The target was UPF0122 protein H8706_09945, from Oscillospiraceae.

Target sequence: MFLKNLNFGYLLDFYGKVLPDRTAQMLDLYYNEDLSLAEIADNFGITRQGVRDAIKRGEDELTKLEENLKLTEKIERLNFETEKLKKIAQDKNYTDILEISNRLSEILYL

Starting nanobody, numbered sequentially along the chain: QVQLVESGGGLVQAGGSLRLSCAASGSDFIILLMGWYRQAPGKQRELVAAISIFGNTVYADSVKGRFTLSRDNAKNTVYLQMNSLKPEDTAVYYCNVLAGELYWGQGTQVTVSS

Computed backbone of the complex, before any changes:
């Protein structure tokens, strides 16, 4: 797969805490709470266009963070390889390697 | 509780250099991101640079080519080398880490005089 579709809700799990609080709150309401632009505008006391502009800036920031830091890309690749290691350790009854692999999986969850 | 120890701020003439450091200790979690934010009087806090545990970096456009961020994972320490400093770089610089939670340093003043 040569193209990756970004999931902004997922990016918020990793990067939301490094965004300005107001931006992170709007994106969370939009992507995770499924509020409309009008509902978000009411919550923040601004216009619908103001919300749309803030969400767009937040999306651009999340995209820039992931393009440069690659945190979610690398974590997903590590999870994929860790699951392969667990399978080999299980099939060959390498219990100490399986234990280490389980700890790797725990580390990769935030 | 994560404890952050910042050092390296101060007063410097335009064109000069400073090196900031920030050591994190006491984390039960892997420190996924370390970095620096800054806030000038009357302005919003802005990202200066961040580095992941994997060594990938992001820089604000205003500091690219002048600032270099590096990280020592064994010491949980991040370093910001600031070269070619400008008066516009004057701000309080805050160390920041993501380790399960987001933690902030107390800030260190950087002042660049003409």
């Amino acid at each position: 797969m040569f193209l990756k579709n970004l999931n902004f809700g997922y990016l918020l799990d990793f990067y939301g805490k490094v965004l300005p609080d107001r931006t992170a709150q709007m994106l969370d309401l939009y992507y995770n709470e499924d509020l409309s632009l009008a509902e978000i505008a009411d919550n923040f006391g601004i216009t619908r266009q103001g919300v749309r502009d803030a969400i767009k800036r937040g999306e651009d920031e999340l995209t820039k963070l992931e393009e440069n830091l690659k945190l979610t890309e690398k974590i997903e690749r590590l999870n994929f390889e860790t699951e392969k290691l667990k399978k080999i350790a299980q099939d060959k009854n390498y219990t100490d390697i399986l234990e280490i692999s389980n700890r790797l999986s725990e580390i990769l969850y935030l | 509780q994560v404890q952050l120890v910042e050092s390296g701020g101060g007063l410097v003439q335009a064109g000069g250099s400073l090196r900031l450091s920030c050591a994190a200790s006491g984390s039960d979690f892997i420190i996924l991101l370390m970095g620096w934010y800054r806030q000038a009087p009357g302005k919003q806090r802005e990202l200066v640079a961040a580095i992941s545990i994997f060594g990938n970096t992001v820089y604000a456009d205003s500091v690219k080519g002048r600032f270099t961020l590096s990280r020592d994972n064994a010491k949980n320490t991040v370093y910001l080398q600031m070269n070619s400093l400008k008066p516009e770089d004057t701000a309080v610089y805050y160390c920041n880490v993501l380790a399960g939670e987001l933690y902030w340093g107390q800030g260190t003043q950087v002042t660049v005089s003409s």

None of these binders was made or tested; every structure and binding effect is a prediction.

## Mutant 1: L32I

We begin with L32I, whose predicted binding was equivalent to that of the parent sequence. In the binder's CDR1, Leu32 had rested against target Leu71 and Leu110, whereas isoleucine only grazed Phe14 and Leu71. Binder Ser52 picked up target Leu71 while some other contacts slipped, perhaps evening things out. Leucine stayed.

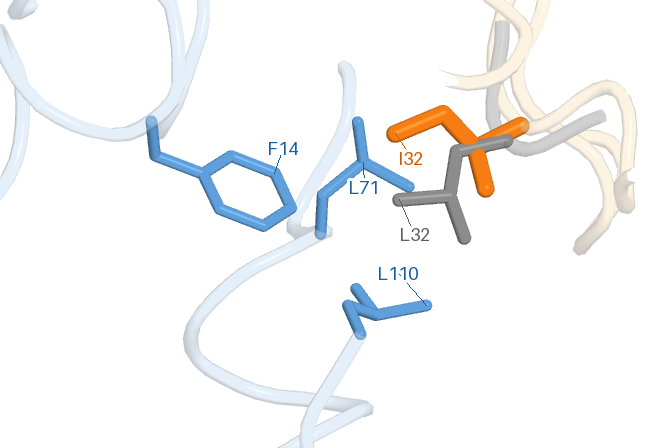
L32I near target Phe14, Leu71 and Leu110, with the old side chain gray, the new one orange and target residues blue. Only one of the repeated predictions is pictured each time, with dashes for its possible hydrogen bonds; some don't hold up in repeat predictions, and the text doesn't count them.

## Mutant 2: N56H

N56H was predicted to make the binder less potent than the parent sequence. Asn56, in CDR2, had lain against target Leu69, and with histidine the complex could not be modelled reliably. The bulkier ring may have fitted poorly there, and it was not kept.

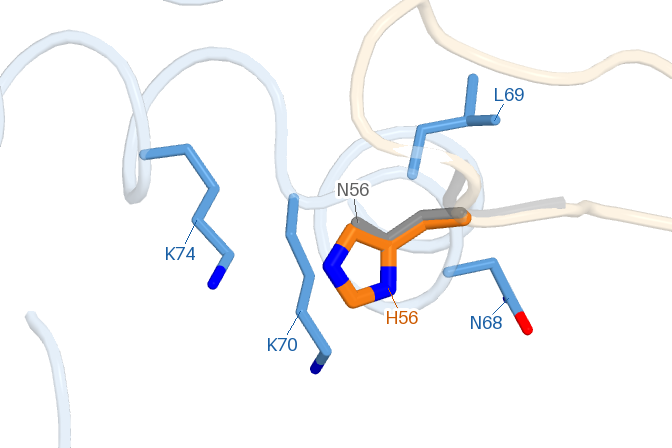
N56H with target Asn68, Leu69, Lys70 and Lys74.

## Mutant 3: T57V

On this prediction, T57V left binding essentially no different. Threonine and valine have similar shapes, and both merely brushed target Asn68 and Leu69 from CDR2. Despite small contact changes elsewhere, the hydroxyl seemed to matter little. The parent sequence stood.

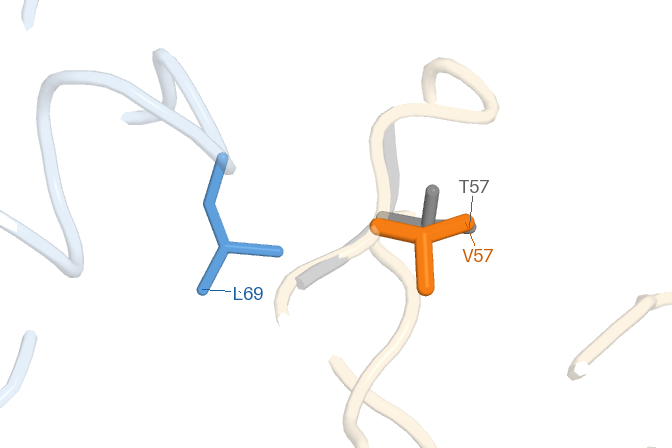
T57V beside target Leu69.

## Mutant 4: Y59K

With Y59K in place, predicted binding fell. Tyr59 of CDR2 had made only glancing contact with target Lys64, and the mutant gave no trustworthy complex, so the contacts explain little. A positive charge near that lysine may have been unwelcome. Tyrosine was retained.

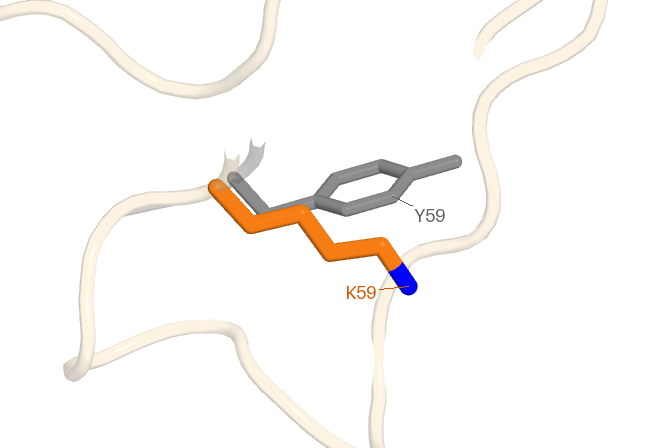
Close-up of Y59K, with no target residue near enough to be drawn.

## Mutant 5: G100R

The G100R mutant matched the parent sequence in predicted affinity. In CDR3, the Gly100 backbone had hydrogen-bonded to target Lys17. Arginine gave that up and only skimmed Glu106 and Leu110, while binder Leu33 lost target Tyr15 and Leu71. Why these losses cost nothing was unclear. Glycine stayed.

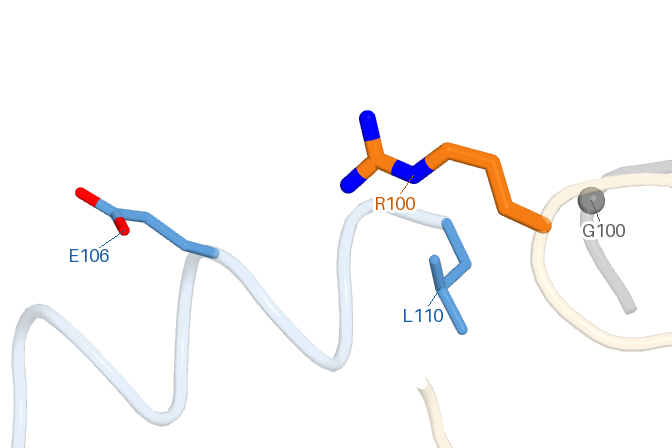
G100R with target Glu106 and Leu110.

## Mutant 6: F54Q

The F54Q mutation seemed to hurt badly in the prediction. From CDR2, Phe54 had nestled among target Leu71, Lys74, Ile75 and Leu78, a largely greasy helical surface. With glutamine, no dependable binding arrangement emerged. A polar amide probably could not replace the ring's broad hydrophobic face, and the mutation was dropped.

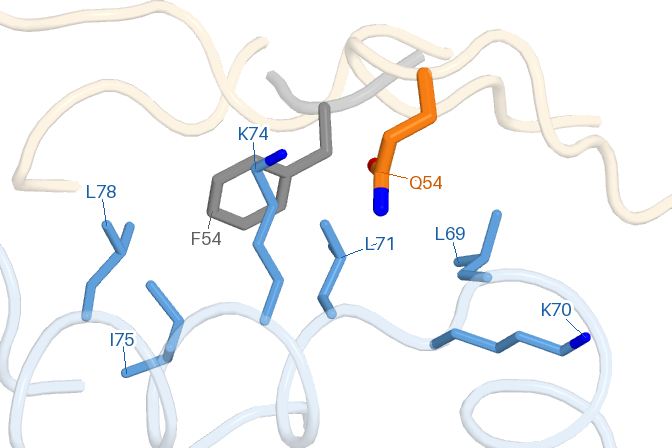
F54Q among target Leu69, Lys70, Leu71, Lys74, Ile75 and Leu78.

## Mutant 7: N56D

For N56D against the parent sequence, predicted binding came out better. Aspartate kept asparagine's contact with target Leu69 and added a salt bridge to Lys74. It offers negative charge at nearly the same size, which histidine had not, and that probably explained the gain.

Elsewhere, binder Leu32, Leu98 and Trp104 gained contacts with target Ile75, Phe14 and Val18 respectively, while binder Tyr37 and Gly100 lost hydrogen bonds. This mutant became the parent sequence.

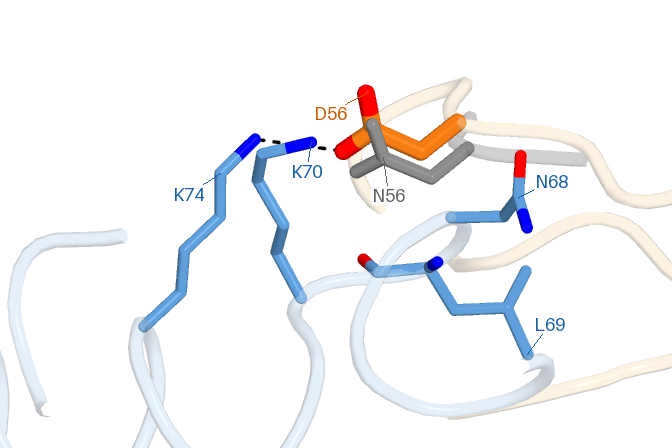
N56D with target Asn68, Leu69, Lys70 and Lys74.

## Mutant 8: F54R

F54R was predicted to render the binder far less potent than the parent sequence. Phe54 had been lying against target Leu71, Lys74 and Leu78, and arginine left the binder's placement uncertain. Its positive charge may have clashed with Lys74, but neutral glutamine had fared badly too, so losing the hydrophobic ring was the likelier common cause. Phenylalanine stayed.

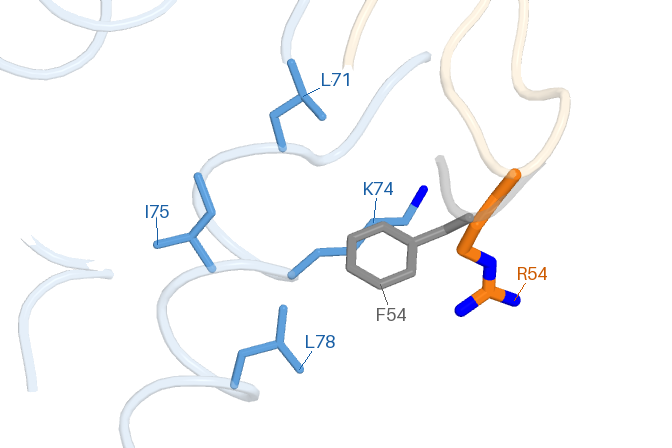
F54R among target Leu71, Lys74, Ile75 and Leu78.

## Mutant 9: L32F

By the prediction, L32F made binding neither stronger nor weaker. The ring met target Leu71 and Ile75 just as leucine had, while binder Trp104 let go of target Val18. The extra bulk apparently bought nothing, and the parent sequence was unchanged.

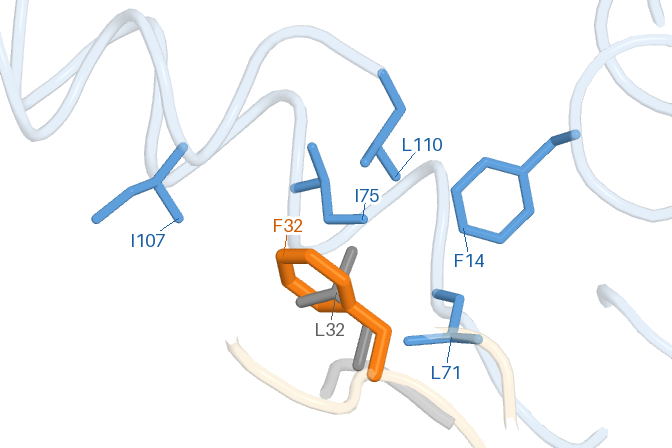
L32F with target Phe14, Leu71, Ile75, Ile107 and Leu110.

## Mutant 10: L98F

Once L98F was in place, computed binding fell. Leu98 of CDR3 had sat snugly against target Phe14, but phenylalanine hardly reached it. Binder Val58 and Tyr59 also lost their hold on target Lys64, and binder Leu102 left target Val18. The rigid ring may have nudged the binder out of position, and it was not carried forward.

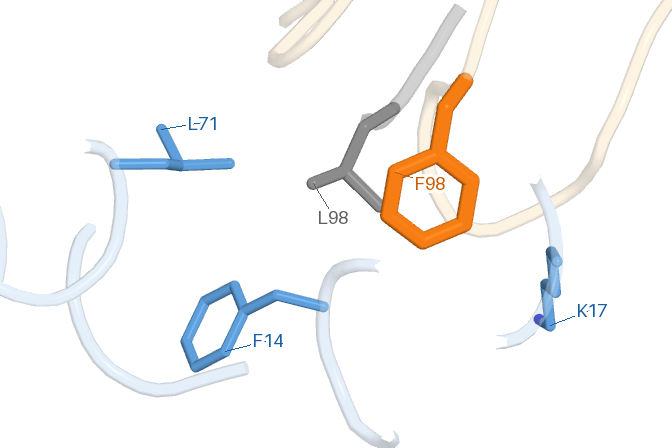
L98F with target Phe14, Lys17 and Leu71.

## Mutant 11: A99P

The A99P mutant had increased predicted affinity relative to the parent sequence. Ala99, in CDR3, had no lasting target contact, and proline only brushed Leu110. The larger changes came in the binder's framework: Gln44 hydrogen-bonded to the backbone of target Arg22, Arg45 formed a salt bridge with Asp21, and Leu47 settled against Val18.

Meanwhile, binder Leu98 left target Phe14, and binder Leu102 and Trp104 left Val18. Proline restricts the backbone, so it may have shaped CDR3 in a way that let the framework engage. This mutant, carrying N56D too, became the parent sequence.

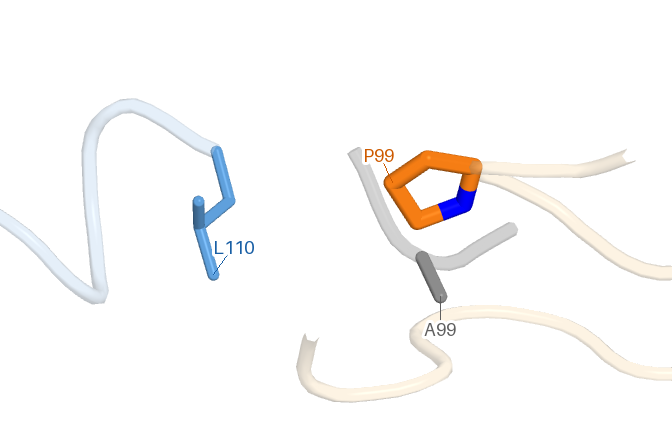
A99P beside target Leu110.

## Mutant 12: P99G

The P99G mutation appeared to hurt predicted binding. Proline's faint contact with target Leu110 vanished, and binder Leu33, Tyr37 and Gln44 came away from target Leu71, Val18 and Pro20 respectively. Glycine is the most flexible residue, so this fitted the idea that stiffness helped here. Proline was kept.

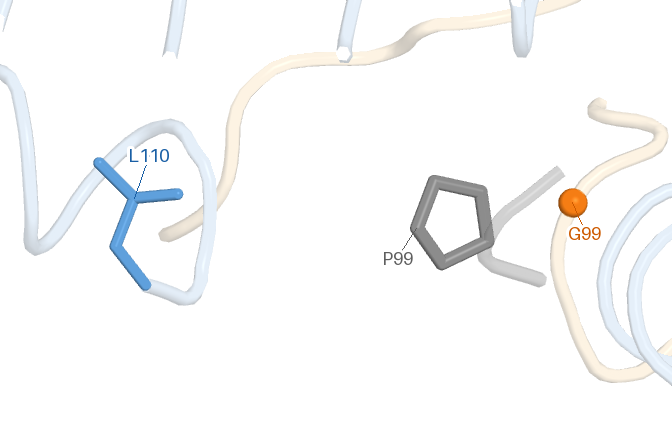
P99G beside target Leu110.

## Mutant 13: G100N

Set against the parent sequence, G100N was predicted to bind far worse. Gly100 had regained its backbone hydrogen bond to target Lys17, whereas asparagine made no persistent contact. Binder Gln44 lost target Pro20 and Arg22, though binder Val58 gained target Leu65.

Arginine had broken the same hydrogen bond harmlessly, so that loss alone was a poor explanation. Perhaps glycine's backbone freedom mattered more once proline sat next door, but both the substitution and the parent differed. Glycine stayed.

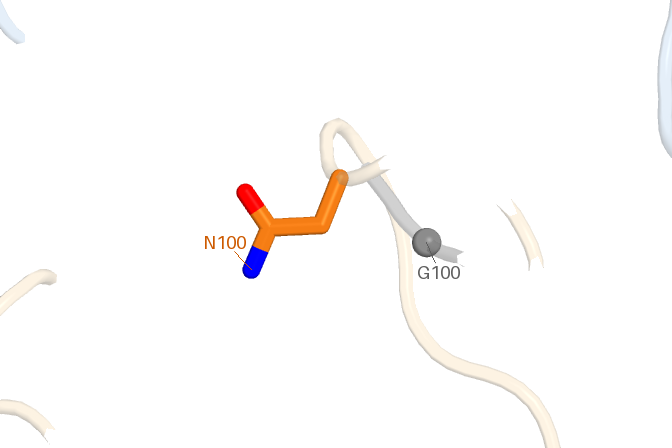
Close-up of G100N, with no target residue within drawing range.

## Mutant 14: F29E

F29E left the binder about as potent as the parent sequence in the prediction. Neither phenylalanine nor glutamate at this CDR1 position held a contact with the target, which probably explains why such a drastic chemical swap went unnoticed. It was not adopted.

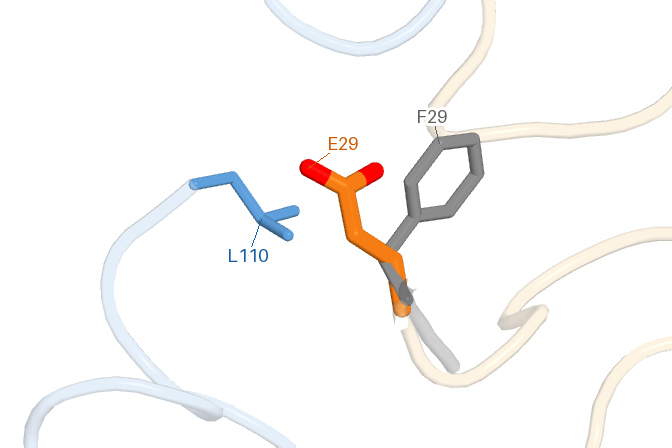
F29E with target Leu110.

## Mutant 15: L32F

On this prediction, L32F, now alongside Pro99, made binding no different. Leucine had contacted target Phe14 and Ile75, while phenylalanine lay against Leu71, Ile75 and Ile107. This patch seemed to accept several hydrophobic shapes without preferring any, and leucine remained.

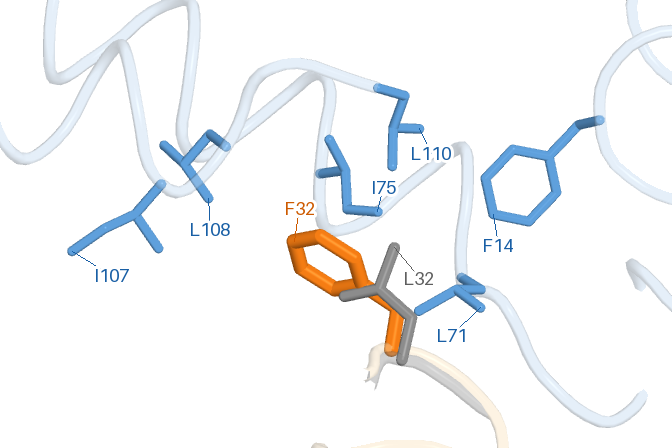
L32F with target Phe14, Leu71, Ile75, Ile107, Leu108 and Leu110.

## Mutant 16: A50R

With A50R in place, predicted binding fell sharply. Ala50 of CDR2 had just grazed target Leu69, and the mutant yielded no reliable complex. A long, charged side chain probably had no room against this hydrophobic surface. Alanine was retained.

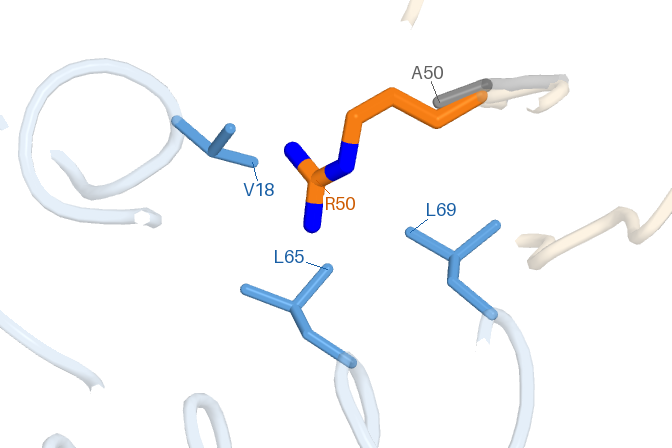
A50R, laid onto the earlier design's pose, with target Val18, Leu65 and Leu69.

## What the target wanted

The best design overall carried N56D and A99P, and it was predicted to bind far better than the starting nanobody, with a confidently modelled interface.

Final sequence: QVQLVESGGGLVQAGGSLRLSCAASGSDFIILLMGWYRQAPGKQRELVAAISIFGDTVYADSVKGRFTLSRDNAKNTVYLQMNSLKPEDTAVYYCNVLPGELYWGQGTQVTVSS

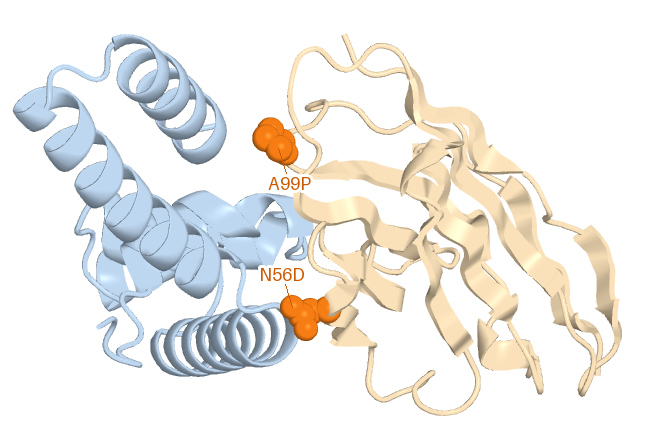
The whole final complex, with the target pale blue, the binder pale orange and the side chains that differ from the start as orange spheres.

So what did the predictions favor? First, they favored hydrophobic cover for the target's helices. Binder Phe54 lay against target Leu71, Lys74 and Leu78, and neither polar replacement was tolerated. Around it, binder Ile30, Leu32, Leu33 and Val58 covered a surface including target Phe14, Leu69, Leu71, Ile75 and Ile107. At binder position 32, leucine, isoleucine and phenylalanine served about equally.

Second, they favored complementary charge at the edges, above all a compact acidic residue at binder position 56 facing target Lys74. Binder Asp61 paired with target Lys64, and binder Arg45 with target Asp21, though neither pair was probed by mutation.

Third, they favored leucine, proline and glycine at binder positions 98 to 100. That stretch met target Lys17 and seemed to let framework Tyr37, Gln44, Arg45 and Leu47 engage the target from Val18 to Arg22.

The swaps tried at binder positions 29 and 57 offered nothing. The things to avoid, by these predictions, were polar or charged residues at 54, arginine at 50, histidine at 56, lysine at 59, phenylalanine at 98, glycine at 99 and asparagine at 100.